The target is a toxin from Streptosporangiaceae, or possibly one domain of it: MEVHKAALKHGIAHEDVVHATRGFLIAYPLAHEDEEGPRRELRLGPDRAGNLLETIVLYLDDGRELAIHAMPMRRKYRDLLRGGSRREHV

The starting design is an 82-residue minibinder: ARRMIRGARRLLRLIKRALKHVHSRRKRRRHRALVKMYRRIKSAYEGASPSDKRAMRKIMDDLYSLYSDMDVLWLDIIFPDQ

The predicted pose of the binder on its target:
């Protein structure tokens, strides 16, 4: 996991961003209609201390993943965790 | 390559300014312009001179910051605050 400077603007340590983006519980695609740009997704996962982070990950064409956003998980995402938004059926 | 780089810098400035005002109706058009710029730079990168490659990498760095800002705003639409 590579970490872009934009992911550090909310004071989350680089290593915590890496931990949360690798060990995520939920991934939600950020597709827009007719979009041909880089794939991006919202990831919800714990930092090294177990605190939930919201992150955005961008997929590079060469297969690398780039974290472009990270902050403490906001309350509005709690239903994604409770509603079983795991990728059980893909 | 120089015309493409000038155009990309201008587009980045326009999108940055537009994000300050949050005009949702034009968000899709700006997103498409960003996607077109992303694709053009990616396709032109391998054949570019070393100085053009440095300019393209800086433009790509700014583009990823814009994707961050745009996606955060998009998440506020999909998952509105109370």

The site centres on target strands bearing Leu42, Ile56, Leu58, Leu60, Leu66 and Ile68, bordered by basic side chains and an acidic loop running from Glu33 to Glu36. The starting binder lays its third helix across the strands, while its second helix meets the loop.

All structures and binding outcomes here are computed predictions, not measurements. Each swap changes the binder, and each mutant is compared with the current lead, the best design so far.

## Tyr64 and Ile78

Our model estimates that p.Tyr64Phe with p.Ile78Thr diminishes binding. Phe64 keeps tyrosine's contacts with target His4, Leu58, Leu60 and Leu66, while Thr78 only grazes target Tyr28, where isoleucine rested. That lost packing may be the cost, but the swaps are not tested separately.

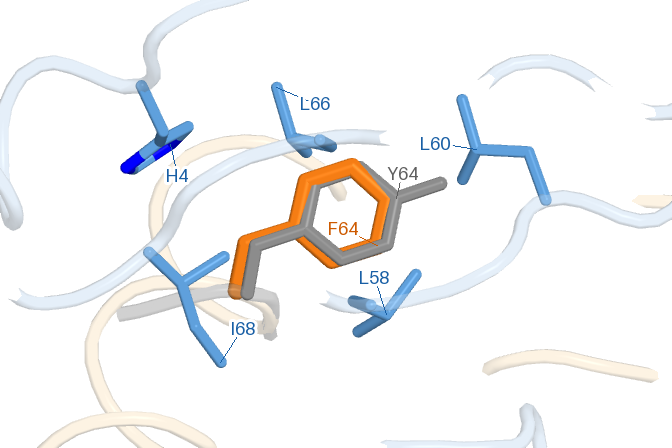
p.Tyr64Phe, with the old side chain gray, the new one orange, and target His4, Leu58, Leu60 and Leu66 blue. Each close-up shows one of several predicted models, with close polar atoms joined by dashes; the discussion ignores those that don't recur across predictions.

## Isoleucine at 64

With p.Tyr64Ile, interaction with the target is predicted to be disfavoured. Isoleucine still touches target His4 but trades the leucine cluster for Ile68. Binder Asp61 also loses its backbone hydrogen bond to target His4, and binder Val35 leaves target Glu36, so the penalty may reflect how this particular design settles around the swap.

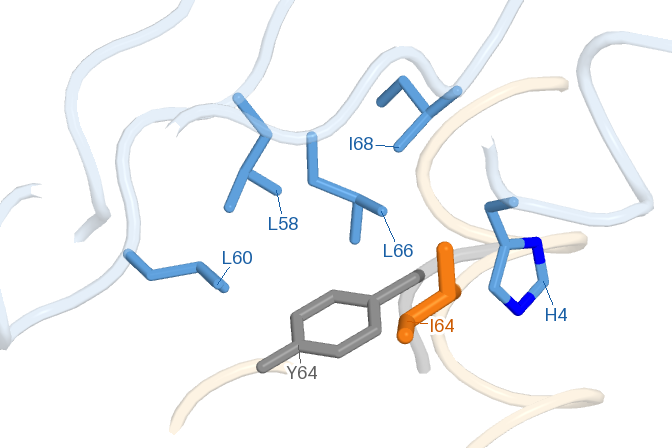
p.Tyr64Ile beside target His4, Leu58, Leu60, Leu66 and Ile68.

## Glutamine at 75

According to the structural model, p.Leu75Gln sharply decreases binding. Leu75 nestles against target Leu30, Leu42 and Ile56, and the mutant cannot be placed reliably. A polar amide is probably a poor match for this oily patch.

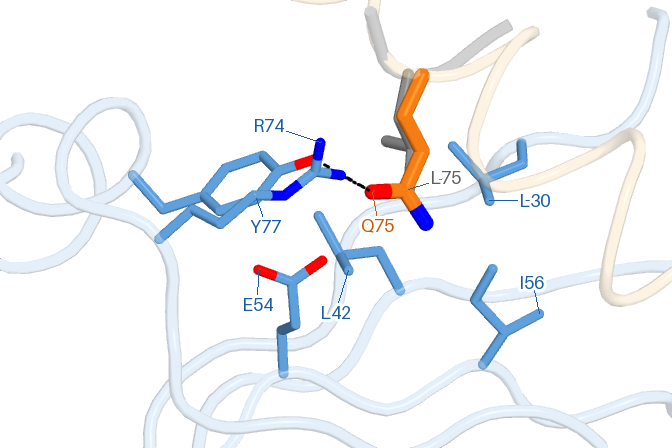
p.Leu75Gln near target Leu30, Leu42, Ile56 and Tyr77.

## Valine at 74

The p.Trp74Val swap is expected to spare affinity for the target. The third-helix tryptophan leans on target His32, whereas valine finds no lasting partner. Despite its size, the ring seems to contribute little.

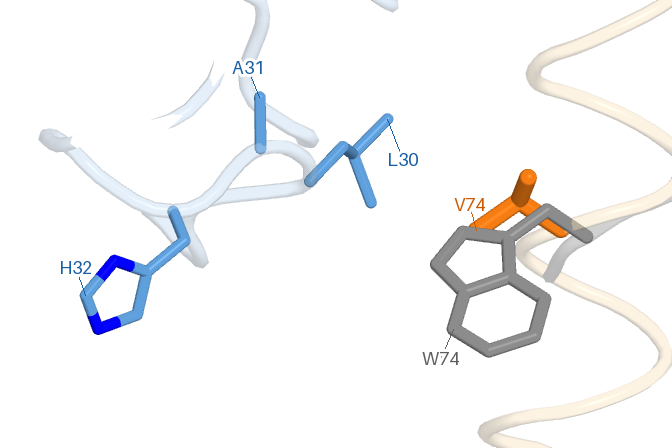
p.Trp74Val beside target Leu30, Ala31 and His32.

## Methionine at 68

The predicted effect of p.Ser68Met is that binding gets much weaker. The binder's Ser68 sits against target Ile68 and hydrogen bonds to its backbone. With methionine, no convincing complex emerges, plausibly because the longer chain lacks both the hydroxyl and room to fit.

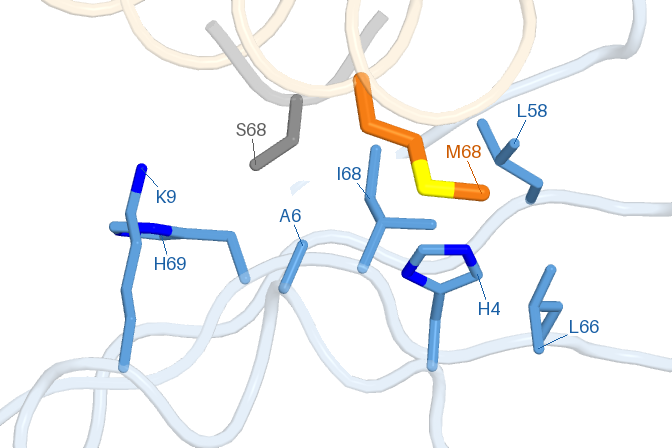
p.Ser68Met among target His4, Leu66, Ile68 and His69.

## Asp71 and Asp76

What p.Asp71Tyr and p.Asp76Gln do together, basically, is reduce predicted binding. On the third helix, Asp71 forms a salt bridge with target Arg40, and Asp76 with target Arg74 and Lys76. The mutant docks differently, with Tyr71 against target Gly37 and Pro38 and Gln76 skimming target Ala6 and Lys9. The charge pairs may help hold the helix in register.

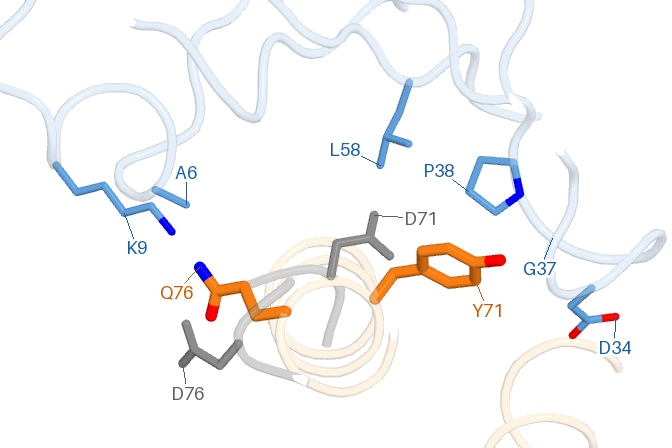
p.Asp71Tyr and p.Asp76Gln, with the old binder laid onto the new pose, near target Ala6, Lys9, Gly37 and Pro38.

## Asp61 and Ser68

Our model estimates that p.Asp61Gly with p.Ser68Thr greatly diminishes binding. Binder Asp61 hydrogen bonds to target His4 and pairs with Lys5, while binder Ser68 holds target Ile68. The mutant has no dependable placement. Glycine may loosen the helix and threonine's extra methyl may crowd the strand, but neither can be singled out.

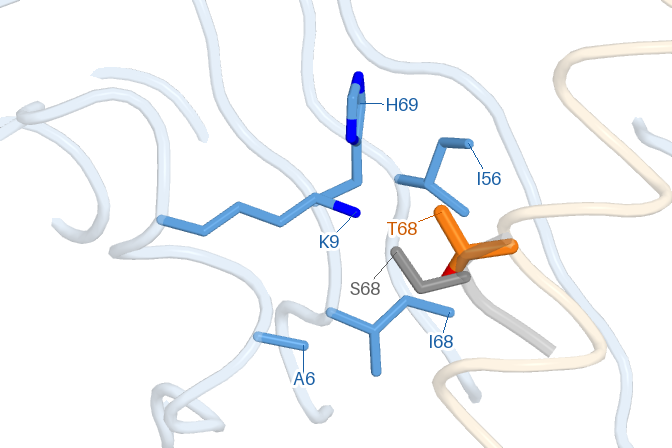
p.Ser68Thr near target Ile56, Ile68 and His69.

## Leucine at 28

With p.Arg28Leu, the modelled interaction is essentially unaffected. This second-helix position loses its salt bridge to target Glu33, and leucine merely brushes target His32. A new bridge between binder Lys42 and target Asp61 may compensate, or the original may matter little.

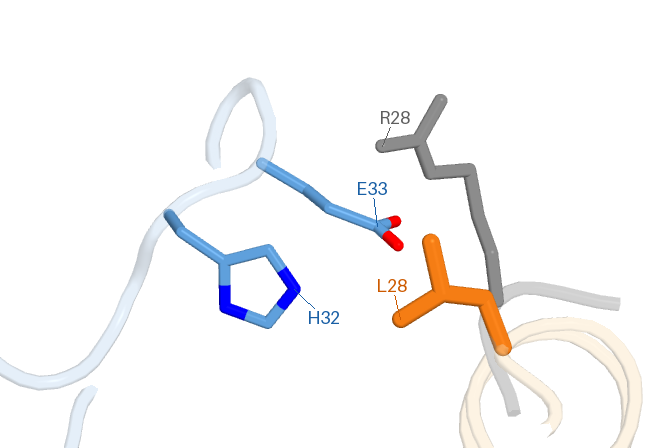
p.Arg28Leu beside target His32 and Glu33.

## Tyrosine at 68

According to the structural model, p.Ser68Tyr decreases binding substantially. Serine's close fit against target Ile68 gives way to an uncertain complex. Tyrosine has a hydroxyl too, but at the end of a bulky ring, which supports the idea that space here is tight.

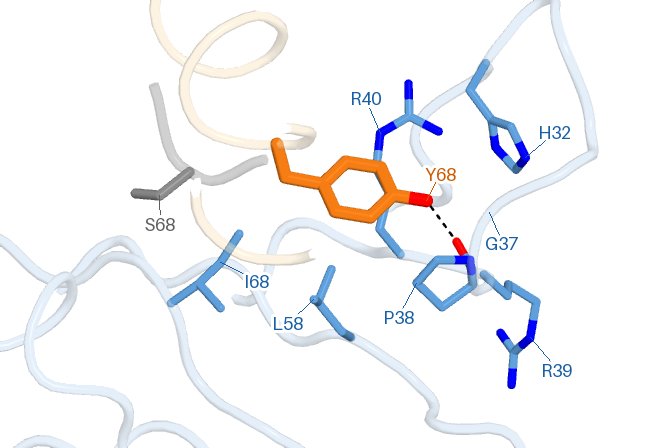
p.Ser68Tyr with target Pro38, Arg40, Leu58 and Ile68.

## Tyr38 and Asp61

Combining p.Tyr38Val and p.Asp61Tyr severely compromises predicted affinity. On the second helix, Val38 loses tyrosine's packing against target Pro38 and its hydrogen bond to target Asp61. Binder Tyr61 keeps a backbone bond to target His4 and rests against it, but gives up the side-chain hydrogen bond and the salt bridge to target Lys5. Either swap could be responsible.

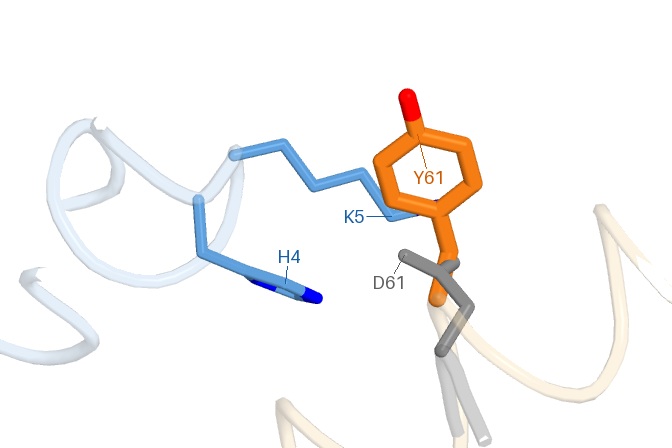
p.Asp61Tyr beside target His4 and Lys5.

## Serine at 28

The expected effect of p.Arg28Ser is that binding gets neither stronger nor weaker. Serine hardly reaches target Glu33, so arginine's salt bridge again looks dispensable. The starting design remains the current lead.

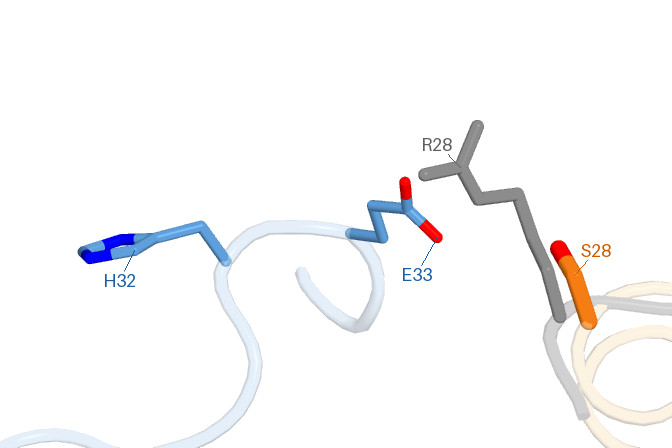
p.Arg28Ser beside target His32 and Glu33.

## Lys27 and Ala33

What p.Lys27Leu and p.Ala33Lys do together is boost computed binding, and both are carried forward in the current lead. Neither second-helix position has a steady target contact before or after. Elsewhere, binder Lys42 gains packing and a salt bridge with target Asp61, while binder Val35 leaves target Glu36. The benefit appears indirect, and the contacts do not reveal which swap supplies it.

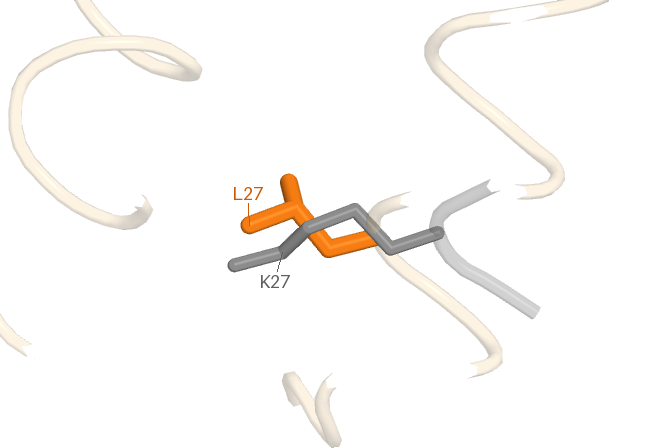
p.Lys27Leu, with no target residue close enough to draw.

## Tyr64 and Leu75

Our model estimates that p.Tyr64Pro with p.Leu75Phe diminishes binding by a wide margin. Phe75 keeps leucine's partners and adds target Tyr28 and Tyr77, but Pro64 loses target Leu58 and Leu60. Hydrogen bonds from binder Tyr38 to target Asp61 and from binder Asp61 to target His4 also disappear. Proline may distort the third helix, though phenylalanine could share the blame.

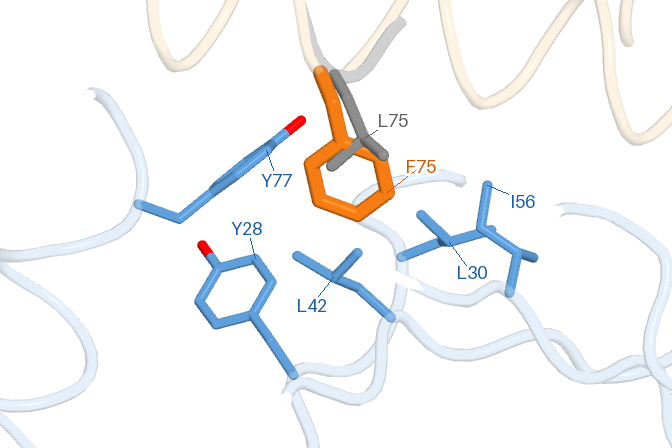
p.Leu75Phe among target Tyr28, Leu30, Leu42, Ile56 and Tyr77.

## Lysine at 39

With p.Arg39Lys, interaction with the target is predicted to stay about the same. Lysine preserves the second helix's salt bridge to target Glu36, and binder Val35 picks up the packing there that arginine supplied. Keeping the charge may be enough. The swap is not retained.

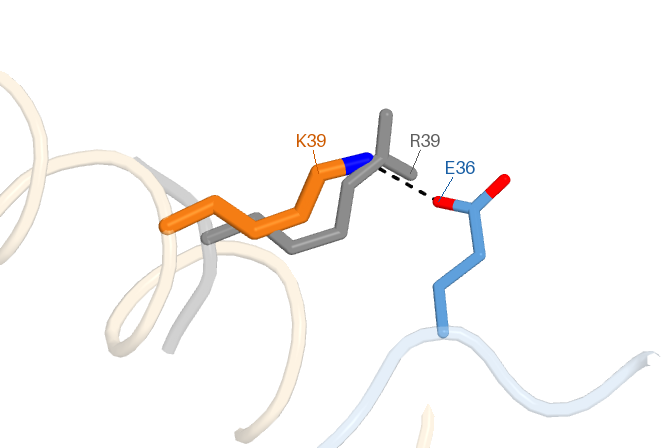
p.Arg39Lys beside target Glu36.

## Asp71 and Asp81

According to the structural model, p.Asp71Phe with p.Asp81Trp greatly decreases binding. Phe71 lies against target Arg40, Leu58 and Ile68 but cannot form aspartate's salt bridge to Arg40. In the binder's tail, Trp81 likewise forfeits a bridge to target Lys76, and binder Tyr38 and Lys42 lose contacts too. Aromatic bulk seems a poor substitute for charge in at least one of the swapped positions.

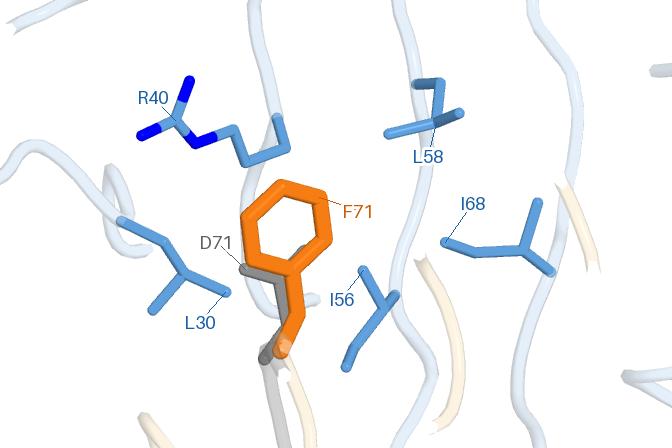
p.Asp71Phe among target Leu30, Arg40, Ile56, Leu58 and Ile68.

## Arginine at 37

The p.Met37Arg swap strongly boosts predicted affinity and joins the current lead. Neither side chain makes lasting contact with the target from this second-helix position. Instead, binder Arg3 on the first helix now touches target Gly37, hydrogen bonds to its backbone and forms a salt bridge with target Asp61. Meanwhile, binder Val35 and Tyr38 lose their hold on the same region.

The swap may favour an arrangement that presents the first helix to the target, although the contacts do not show why.

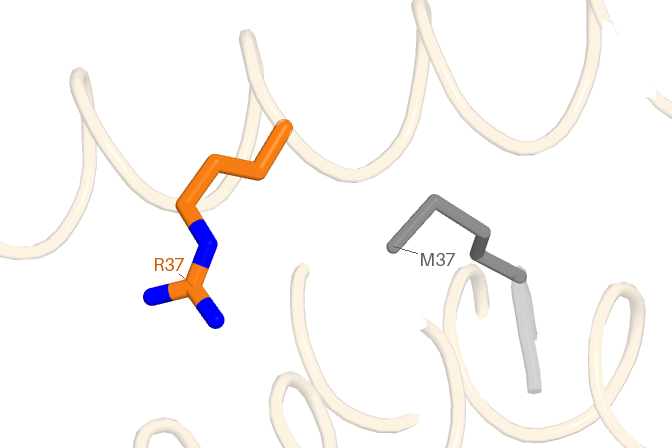
p.Met37Arg, with the old binder laid onto the new pose and no target residue close enough to draw.

## His21 and Asp81

The predicted effect of p.His21Asn with p.Asp81Asn is that binding stays much the same. Position 21, on the first helix, has no steady partner either way. Asn81 gives up the salt bridge to target Lys76, suggesting that this tail contact is optional. Neither swap is kept.

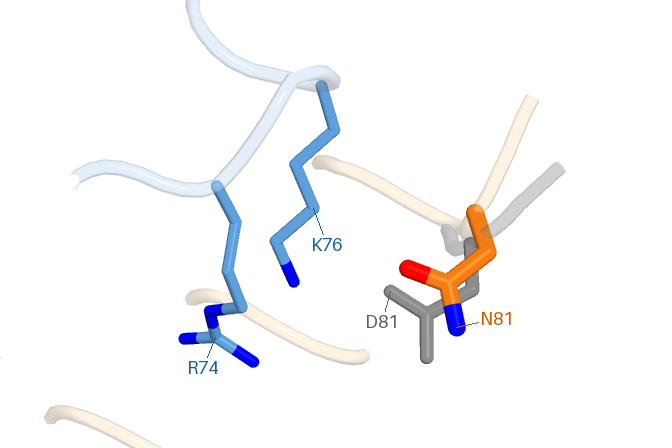
p.Asp81Asn beside target Arg74 and Lys76.

## Isoleucine at 64 in a new background

What p.Tyr64Ile does here, basically, is leave modelled binding as it was, so the current lead keeps tyrosine. Isoleucine loses target Leu58 and Leu60, keeps His4 and gains Ile68. Unlike the earlier attempt, it also retains target Leu66 and costs no contacts elsewhere, which may explain why the same swap is now tolerated.

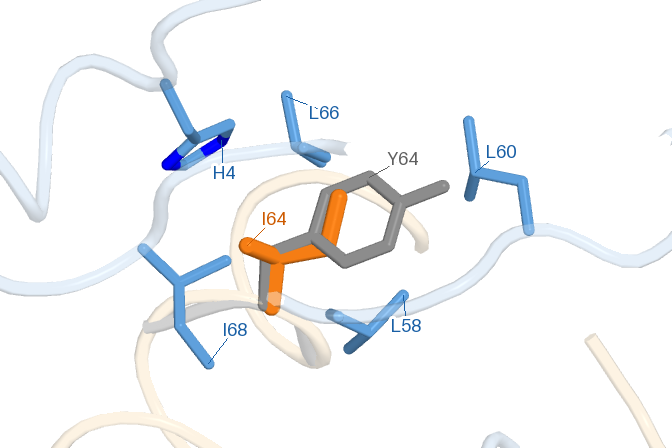
p.Tyr64Ile among target His4, Leu58, Leu60, Leu66 and Ile68.

## What this target wants

The best design carries p.Lys27Leu, p.Ala33Lys and p.Met37Arg, and is predicted to bind far better than the start, with a confidently modelled interface: ARRMIRGARRLLRLIKRALKHVHSRRLRRRHRKLVKRYRRIKSAYEGASPSDKRAMRKIMDDLYSLYSDMDVLWLDIIFPDQ

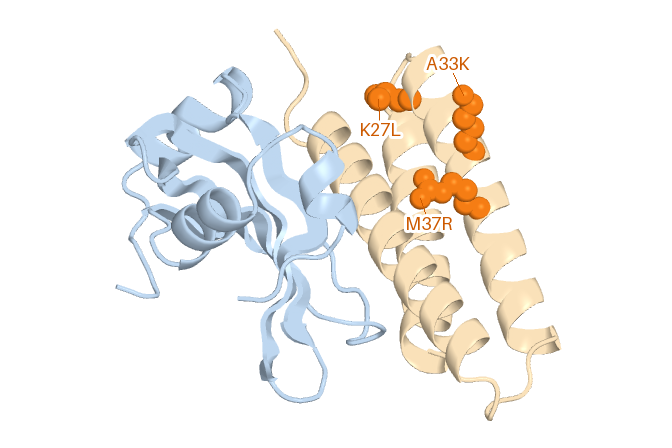
The final complex, with the target pale blue, the binder pale orange and the side chains that differ from the start as orange spheres.

The predictions favour a third helix that brings hydrophobic side chains to the target's strands. Binder Leu75 meets target Leu30, Leu42 and Tyr77, while binder Tyr64 covers target His4 and the leucine cluster, with isoleucine tolerated only in the later background. Between them, small Ser68 bonds to the backbone of target Ile68. Binder Tyr67, Val72 and Phe79 add packing, though no mutant tests them.

Around this core, the predictions favour complementary charges. Binder Asp69, Asp71 and Asp76 face target Lys9, Arg40 and the Arg74/Lys76 pair, respectively, and binder Asp61 hydrogen bonds to target His4. On the first helix, Arg3 pairs with target Asp61, while Arg6, Arg10 and Arg17 line the target's acidic loop.

The changes to avoid are bulk at binder position 68 and a polar residue at 75. Paired swaps also caution against proline at 64 and against removing the third helix's aspartates. Positions 28, 74 and 81 look more forgiving. Every predicted gain comes from swaps with no steady target contact of their own, so positions away from the interface deserve attention too.